# Minibinder mutations against a Chromatiaceae tetratricopeptide repeat protein

The target is a tetratricopeptide repeat protein from Chromatiaceae.

Target sequence: MPPAVAALAKRAEQQRQSGDAGGAAATLERALRIQPQEAYLWNRLARVRLEQGMSESASKLATRSNTLTGDQPALKRNNWEIIATARRQAGDLQGALEAERKAGGG

Starting minibinder: SKKEIIKEIKALVKEILKEEGIKGYSIVSYIGDGLYEINIYFRKPKSKKKLKRAVSVLRTPKPTEEDAKDLREAILRL

Modelled complex:
């Protein structure tokens, strides 16, 4: 990850932890303008949306991250965990169980 | 509508390619969260046999001057 993109990702994480979800999302989108193919950035944006309770957005963004992960099994598992939580938030319990199974490596 | 937004983004890419003298086309998709992915396939005049692919992401139903600058840079740096 280029240093400029890494700096943006770090800033977004600091913003997320301080409760500035809007700032975190905006910072991640700036990073995605530079590296739209970086699976990690999509994963972090999905996490921000999940914490905002934006379940549909969170699920779609984590799915997008999974199309980009390649050989990154830990990141794929984290994305499935986000999808599972988003599906529970939306009341899709069967879909959440399926996503949890994929996150557990089953 | 998403269809109209996609049409406007494709028109912007087409204008940029025309201005730069580059032959190419784009595939634009809505990817959720108000974001659109833009895949631009093109051949530069000096390397006409080599197909290149630039990828960009936009949030907005109406692309800004900054968005146009970013798309042009993505094409030109390849």
């Amino acid at each position: 990850m280029p240093p400029a993109v890494a700096a943006l990702a770090k800033r977004a994480e600091q913003q997320r932890q301080s409760g500035d979800a809007g700032g975190a999302a905006a910072t991640l989108e700036r990073a995605l303008r530079i590296q739209p193919q970086e699976a990690y950035l999509w994963n972090r944006l999905a996490r921000v949306r999940l914490e905002q309770g934006m379940s549909e957005s969170a699920s779609k963004l984590a799915t997008r991250s999974n199309t980009l992960t390649g050989d990154q099994p830990a990141l794929k598992r984290n994305n499935w965990e986000i999808i599972a939580t988003a599906r529970r938030q939306a009341g899709d319990l069967q879909g959440a169980l399926e996503a949890e199974r994929k996150a557990g490596g089953g | 509508s998403k269809k109209e937004i996609i049409k406007e983004i494709k028109a912007l890419v087409k204008e940029i390619l025309k201005e730069e003298g580059i032959k190419g086309y784009s595939i634009v998709s809505y990817i959720g969260d108000g974001l659109y992915e833009i895949n631009i396939y093109f051949r530069k005049p000096k390397s006409k046999k080599k197909l290149k692919r630039a990828v960009s992401v936009l949030r907005t139903p109406k692309p800004t001057e900054e968005d146009a600058k970013d798309l042009r840079e993505a094409i030109l740096r390849l």

All structures and binding outcomes described here are computed predictions, not experimental measurements.

## L35A, E37L and D70E

Relative to the starting design, the candidate carrying L35A, E37L and D70E is predicted to bind worse. It shrinks one side chain and removes a charge in the binder's second strand, and lengthens an acid in its second helix. Neither sequence can be placed reliably on the target, so contacts cannot explain the decline.

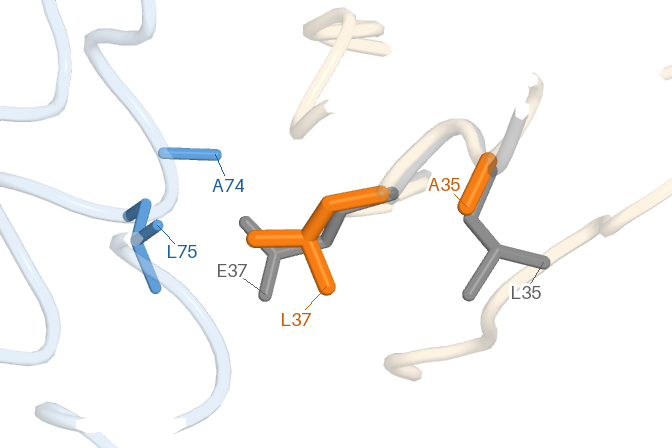
E37L and L35A near target Ala74 and Leu75, with the old binder overlaid on the new pose (old side chains gray, new ones orange, target residues blue). These views use one predicted model apiece and draw its polar contacts as dashes; the discussion ignores those that don't recur across predictions.

## V57A, R59G and D67Q

For V57A, R59G and D67Q, the predicted binding verdict is unfavorable. Two third-strand side chains are cut back and the second helix loses a negative charge. The binding mode remains uncertain, leaving the cause unknown.

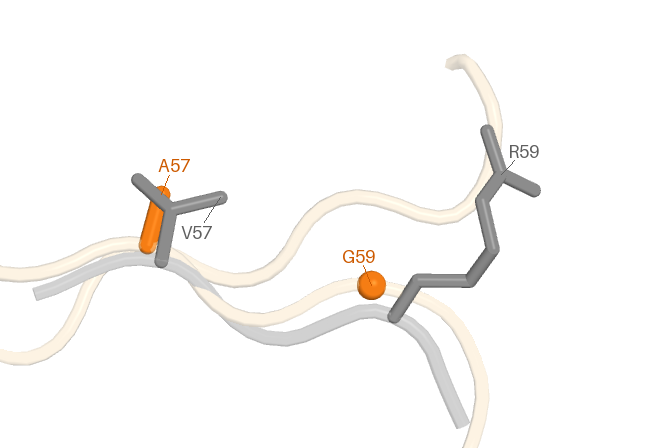
V57A and R59G, with the old binder overlaid on the new pose and no target residue close enough to draw.

## I27K, E37Y and V55S

The computed effect of I27K, E37Y and V55S is roughly neutral for binding. The model does now define a pose: on the binder's strands, Tyr37 lies against target Pro36, Trp42 and Arg64, Ser55 meets target Pro36, and Lys27 has no consistent partner. These contacts bring no clear advantage, and the starting sequence remains the working design.

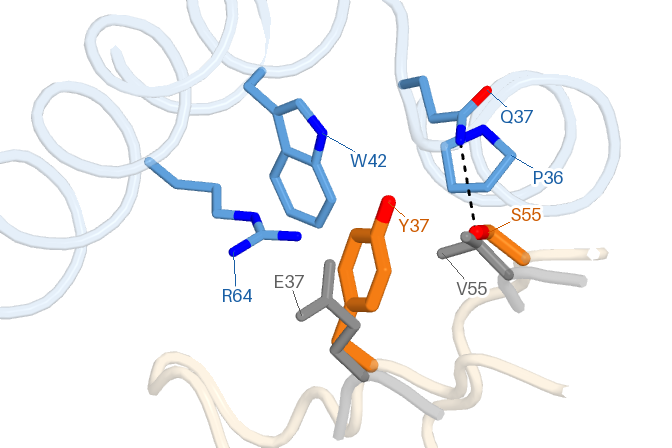
E37Y and V55S with target Pro36, Gln37, Trp42 and Arg64.

## L35W, K49E and S56F

In the model, L35W, K49E and S56F render the binder far stickier toward the target. Where the starting design has no reliable pose, Trp35 on the second strand now nestles against target Glu29, Leu32, Trp42 and Leu45. Phe56 on the third strand rests against target Arg33, while Glu49, in a loop, makes no lasting contact.

The broad indole ring plausibly covers this largely nonpolar patch better than leucine can, although its contribution is not separated from those of the other mutations. All three are carried forward in the new working design.

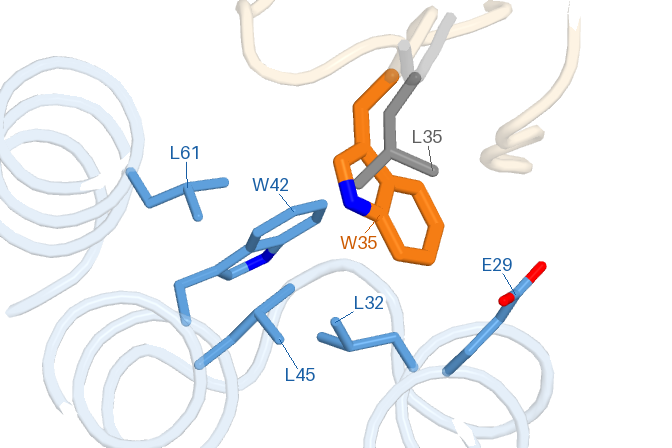
L35W with target Glu29, Leu32, Trp42, Leu45 and Leu61.

## F56A, K62E and D70E

Following F56A, K62E and D70E, the binder is predicted to bind much more weakly, and it adopts a different pose. Ala56 loses the contact that the phenyl ring makes with target Arg33. Glu70 keeps the charge of Asp70 but not its salt bridge to the same arginine. Loop position 62 engages the target in neither form. Losing two holds on Arg33 may account for the shift.

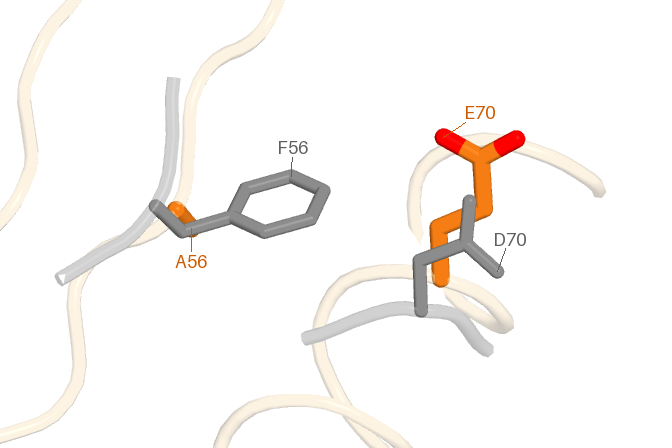
F56A and D70E, with the old binder overlaid on the new pose and no target residue within drawing range.

## F56M, V57S and R59H

The combination of F56M, V57S and R59H is predicted to be strongly destabilizing for binding, and yields no dependable pose. In the working design's third strand, Phe56 contacts target Arg33 and Val57 sits against target Leu32, Pro36 and Trp42. A small polar serine probably suits that hydrophobic surface poorly. Replacing Arg59 could ease repulsion from nearby target Arg49, but any such benefit is hidden here.

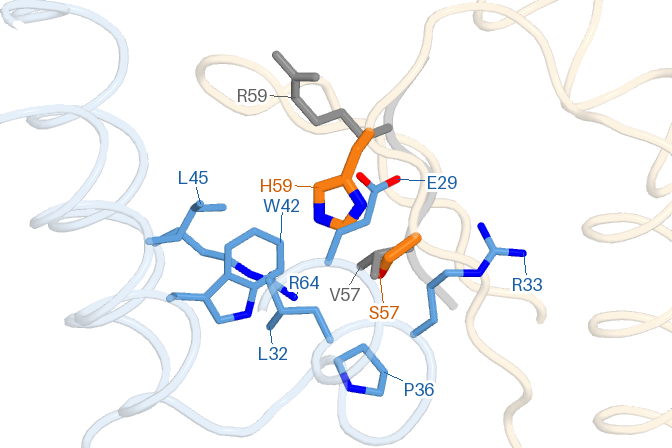
V57S and R59H overlaid on the earlier pose, with target residues including Leu32, Arg33, Pro36 and Trp42.

## I5T, K46G and D70Y

Compared with the working design, the candidate with I5T, K46G and D70Y is predicted to bind better. Position 70 in the second helix trades its salt bridge with target Arg33 for two interactions: the tyrosine lies against that arginine and hydrogen-bonds to its backbone. Binder Asp67 provides a salt bridge to Arg33, so the charge still has a partner.

Position 5 in the first helix and position 46 in a loop have no persistent target contact before or after. Tyr70 is thus the likeliest source of the gain, though indirect effects cannot be excluded. This candidate becomes the working design.

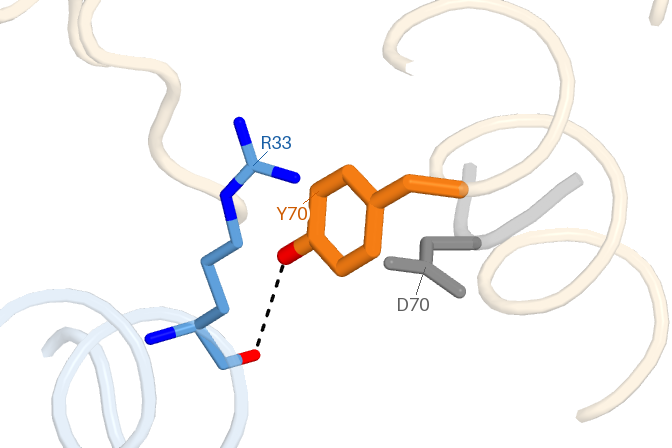
D70Y with target Arg33.

## I31F, L58F and Y70H

For I31F, L58F and Y70H, the computed verdict is strongly unfavorable, with no reliable placement of the binder. Before mutation, first-strand Ile31 fits against target Trp42 and Arg64, and third-strand Leu58 only grazes target Arg33. The phenyl rings may crowd these sites, and the shorter histidine may not reach the target backbone as Tyr70 does.

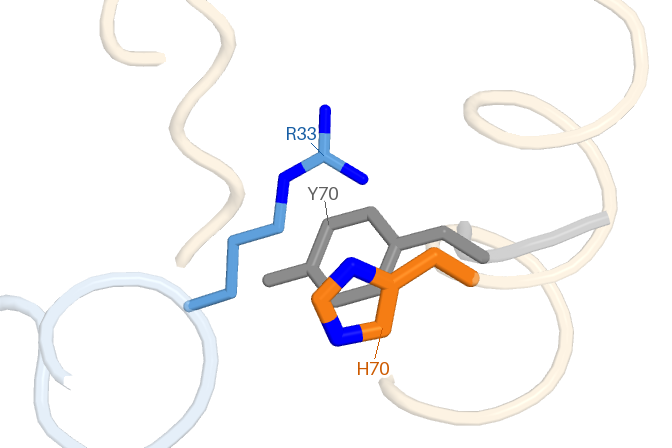
Y70H overlaid on the earlier pose, with target Arg33.

## W35K, V57W and L58W

The predicted effect of W35K, V57W and L58W is highly unfavorable for binding, and the pose becomes uncertain. Lysine puts a flexible, charged chain where Trp35 covers target Leu32, Trp42 and Leu45. Tryptophan adds considerable bulk both at Val57, which already meets target Leu32, Pro36 and Trp42, and at the marginally engaged Leu58. Aromatic bulk elsewhere does not appear to substitute for the ring at position 35.

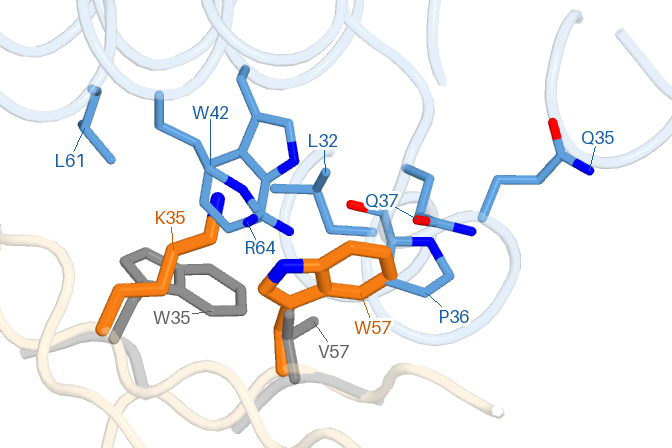
V57W and W35K overlaid on the earlier pose, with target residues including Leu32, Pro36, Trp42 and Leu61.

## D33Y, E37Q and F56S

D33Y, E37Q and F56S are expected to make the binder far less sticky, and no credible complex emerges. The binder's loop residue Asp33 forms a salt bridge with target Arg49, hydrogen-bonds to target Ser57 and contacts target Leu61. Its second-strand Glu37 pairs with target Arg64. Neutralizing both acids probably matters more than direct contact by Phe56, which in this working design merely brushes target Pro36.

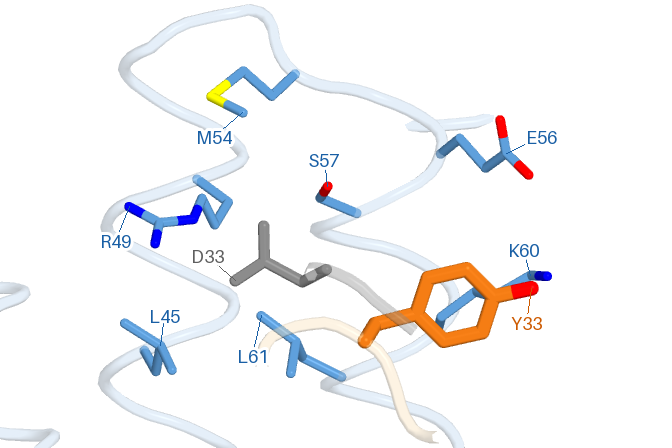
D33Y overlaid on the earlier pose, with target residues including Arg49, Ser57 and Leu61.

## I31R, E37R and L58F

After I31R, E37R and L58F, predicted binding is much weaker and the binder has no settled position. Ile31 and Glu37 both contact target Arg64, one through packing and the other through a salt bridge. Two arginines in their place would be expected to repel it. Any effect of enlarging Leu58, on the fringe of target Arg33, cannot be separated.

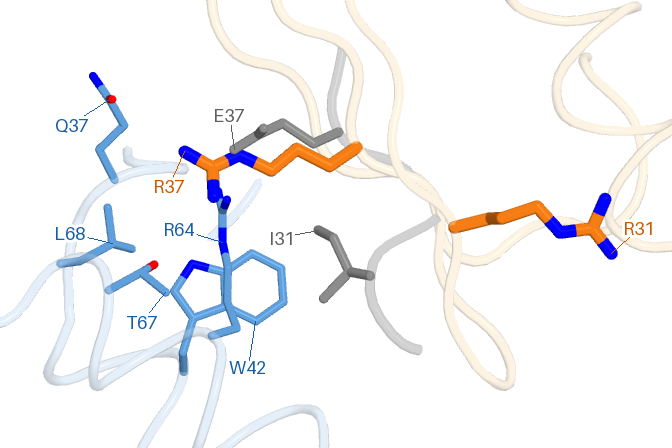
E37R and I31R overlaid on the earlier pose, with target residues including Gln37, Trp42 and Arg64.

## E37Y, F56M and Y70D

Together, E37Y, F56M and Y70D are computed to destabilize binding severely, leaving the pose unresolved. Tyr37 cannot keep the salt bridge to target Arg64, Asp70 gives up the ring that meets target Arg33, and Met56 replaces a slight contact with target Pro36. E37Y appears earlier in a neutral candidate, but that comparison has no established salt bridge to lose.

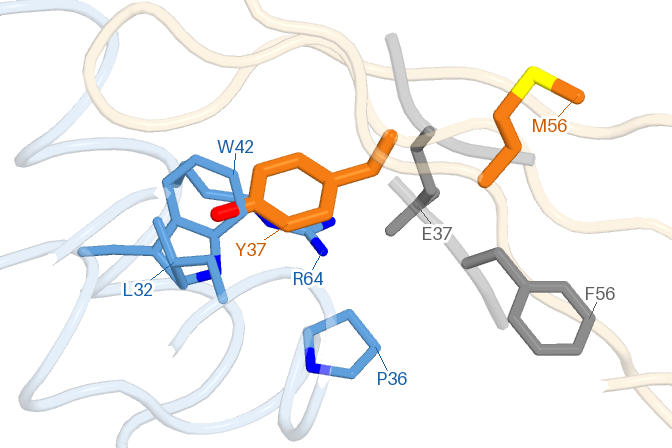
E37Y and F56M overlaid on the earlier pose, with target Leu32, Pro36, Trp42 and Arg64.

## R59H, D67E and Y70D

Against the working design, the candidate with R59H, D67E and Y70D is expected to bind far worse. The binder moves to another pose, in which His59 touches target Glu13 and hydrogen-bonds to target Tyr40. Neither Glu67 nor Asp70 holds on to the target, so the second helix's salt bridge, packing and backbone hydrogen bond with target Arg33 all disappear. Negative charge alone seems insufficient to secure this site.

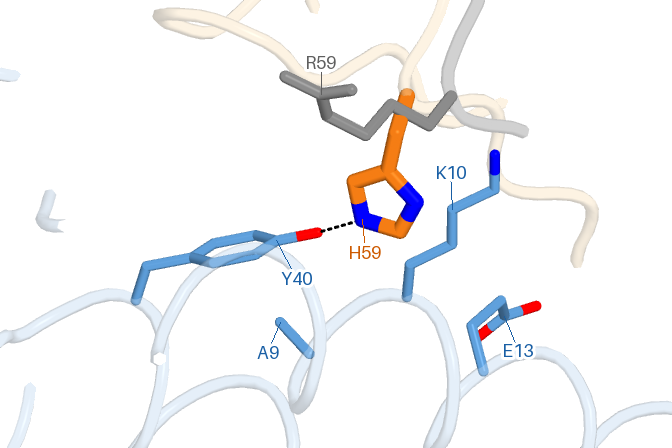
R59H with target Ala9, Lys10, Glu13 and Tyr40, the old binder overlaid on the new pose.

## D33N, V57K and Y70F

The modelled verdict on D33N, V57K and Y70F is very unfavorable, and no trustworthy pose is found. Asn33 keeps the shape of aspartate but lacks the charge that pairs with target Arg49. Lys57 brings a charge to target Leu32, Pro36 and Trp42. Phe70 retains a ring but has no hydroxyl to offer the backbone of target Arg33. Any of these could contribute.

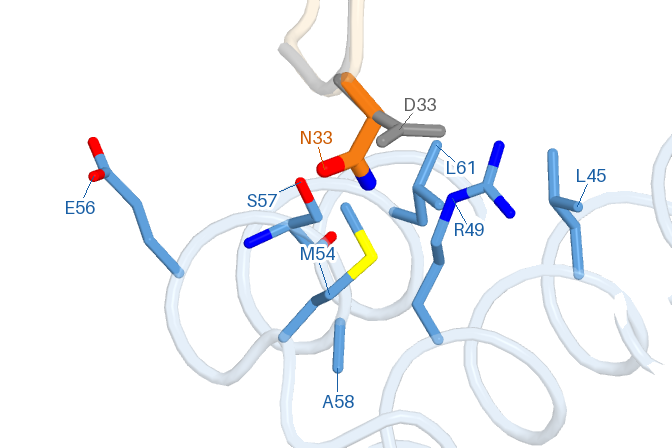
D33N overlaid on the earlier pose, with target residues including Arg49, Met54, Ser57 and Leu61.

## G32Y, L58E and R59Q

The expected effect of G32Y, L58E and R59Q on binding is sharply unfavorable, with no well-defined complex. First-strand Gly32 lightly touches target Lys60 and Leu61, and tyrosine may be too large there or strain the adjoining loop. On charge alone, Glu58 near target Arg33 and a neutral Gln59 near target Arg49 look helpful, so the contacts explain this result only in part.

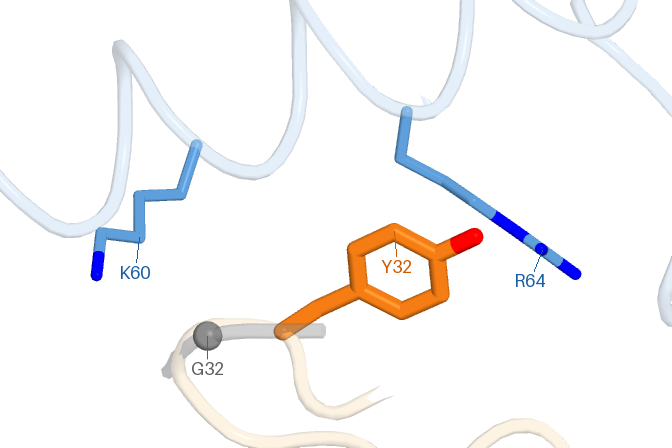
G32Y overlaid on the earlier pose, with target Lys60 and Arg64.

## D33N, V55A and R59K

According to the prediction, D33N, V55A and R59K leave the binder much less sticky and without a reliable orientation. Ala55 trims the third-strand side chain that meets target Gln37, and Lys59 preserves the positive charge near target Arg49. Because these changes are mild, suspicion falls on the salt bridge lost between binder Asp33 and target Arg49, though it is not tested alone.

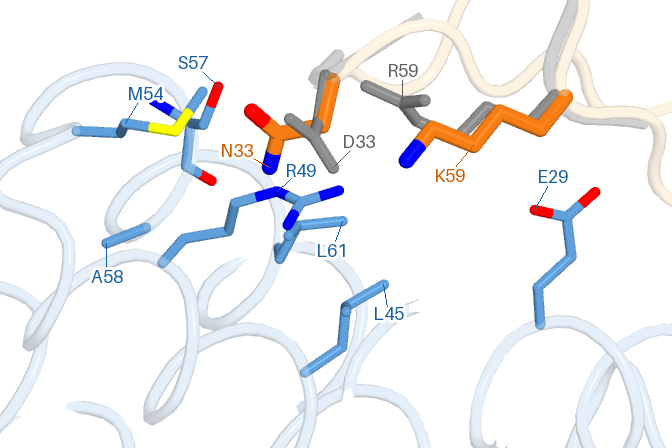
D33N and R59K overlaid on the earlier pose, with target residues including Glu29, Arg49, Ser57 and Leu61.

## F56Y, D67S and Y70E

With F56Y, D67S and Y70E, the binder is modelled as binding far more weakly. Tyr56 gains contacts, lying against target Pro36 and Arg64 and hydrogen-bonding to the latter. Glu70 forms a salt bridge with target Arg33, but Ser67 loses its own, and the packing and backbone hydrogen bond of Tyr70 are gone. The new contacts apparently do not compensate for the reduced hold on Arg33.

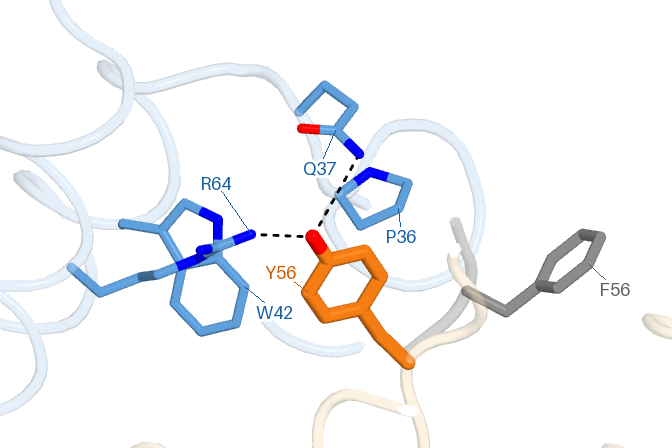
F56Y with target Pro36, Gln37, Trp42 and Arg64.

## P61L, Y70D and L78Q

The set P61L, Y70D and L78Q is predicted to be markedly destabilizing for binding, and the pose is no longer dependable. Loop residue Pro61 and terminal Leu78 have no regular target contact, which points to the loss of Tyr70 from target Arg33. However, the first working design with a defined pose also has Asp70, so changes to the binder's own structure may share the responsibility.

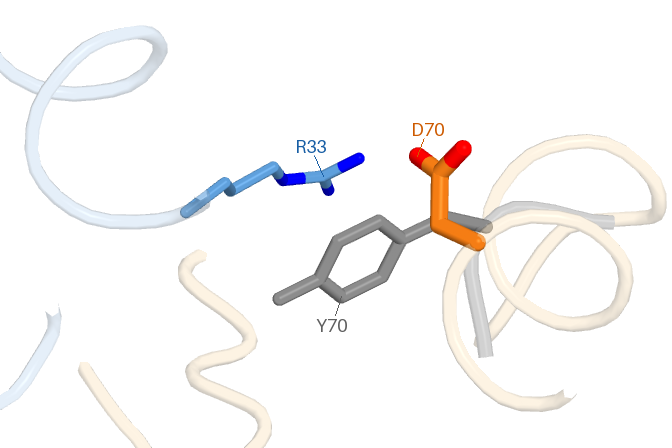
Y70D overlaid on the earlier pose, with target Arg33.

## The final design and the target's preferences

The best design carries L35W, K49E and S56F together with I5T, K46G and D70Y. It is predicted to bind far better than the starting design, with a confidently modelled interface.

Final sequence: SKKETIKEIKALVKEILKEEGIKGYSIVSYIGDGWYEINIYFRKPGSKEKLKRAVFVLRTPKPTEEDAKYLREAILRL

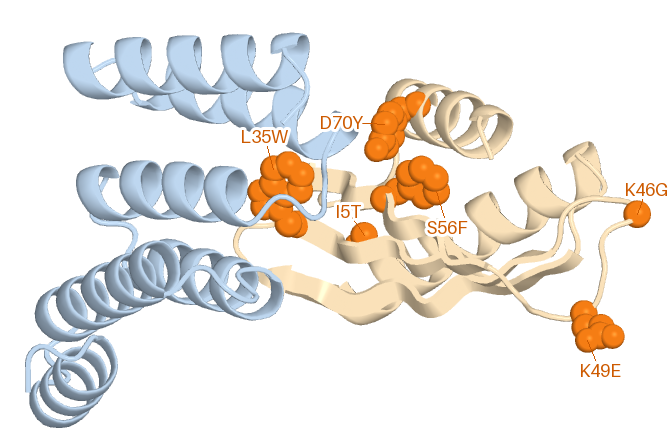
The whole final complex, with the target pale blue, the binder pale orange and the side chains that differ from the start shown as orange spheres.

Because every candidate combines mutations, preferences at single positions are inferences. The predictions favor a hydrophobic center around target Leu32, Pro36, Trp42 and Leu45. The binder covers it with a large aromatic at position 35 and compact branched side chains at 31 and 57, while its Val55 meets target Gln37 at the edge.

Around this center, the predictions favor an acid for each of three target arginines: binder Asp33 for Arg49, Glu37 for Arg64 and Asp67 for Arg33. Tyrosine at binder position 70 adds packing and a backbone hydrogen bond to target Arg33. Binder Arg59 remains close to the like charge of target Arg49, yet no candidate that replaces it improves predicted binding.

The predictions argue against charged or polar residues in the hydrophobic center, extra bulk at binder positions 31, 32, 57 and 58, neutralizing or reversing the three acids, and giving up Tyr70.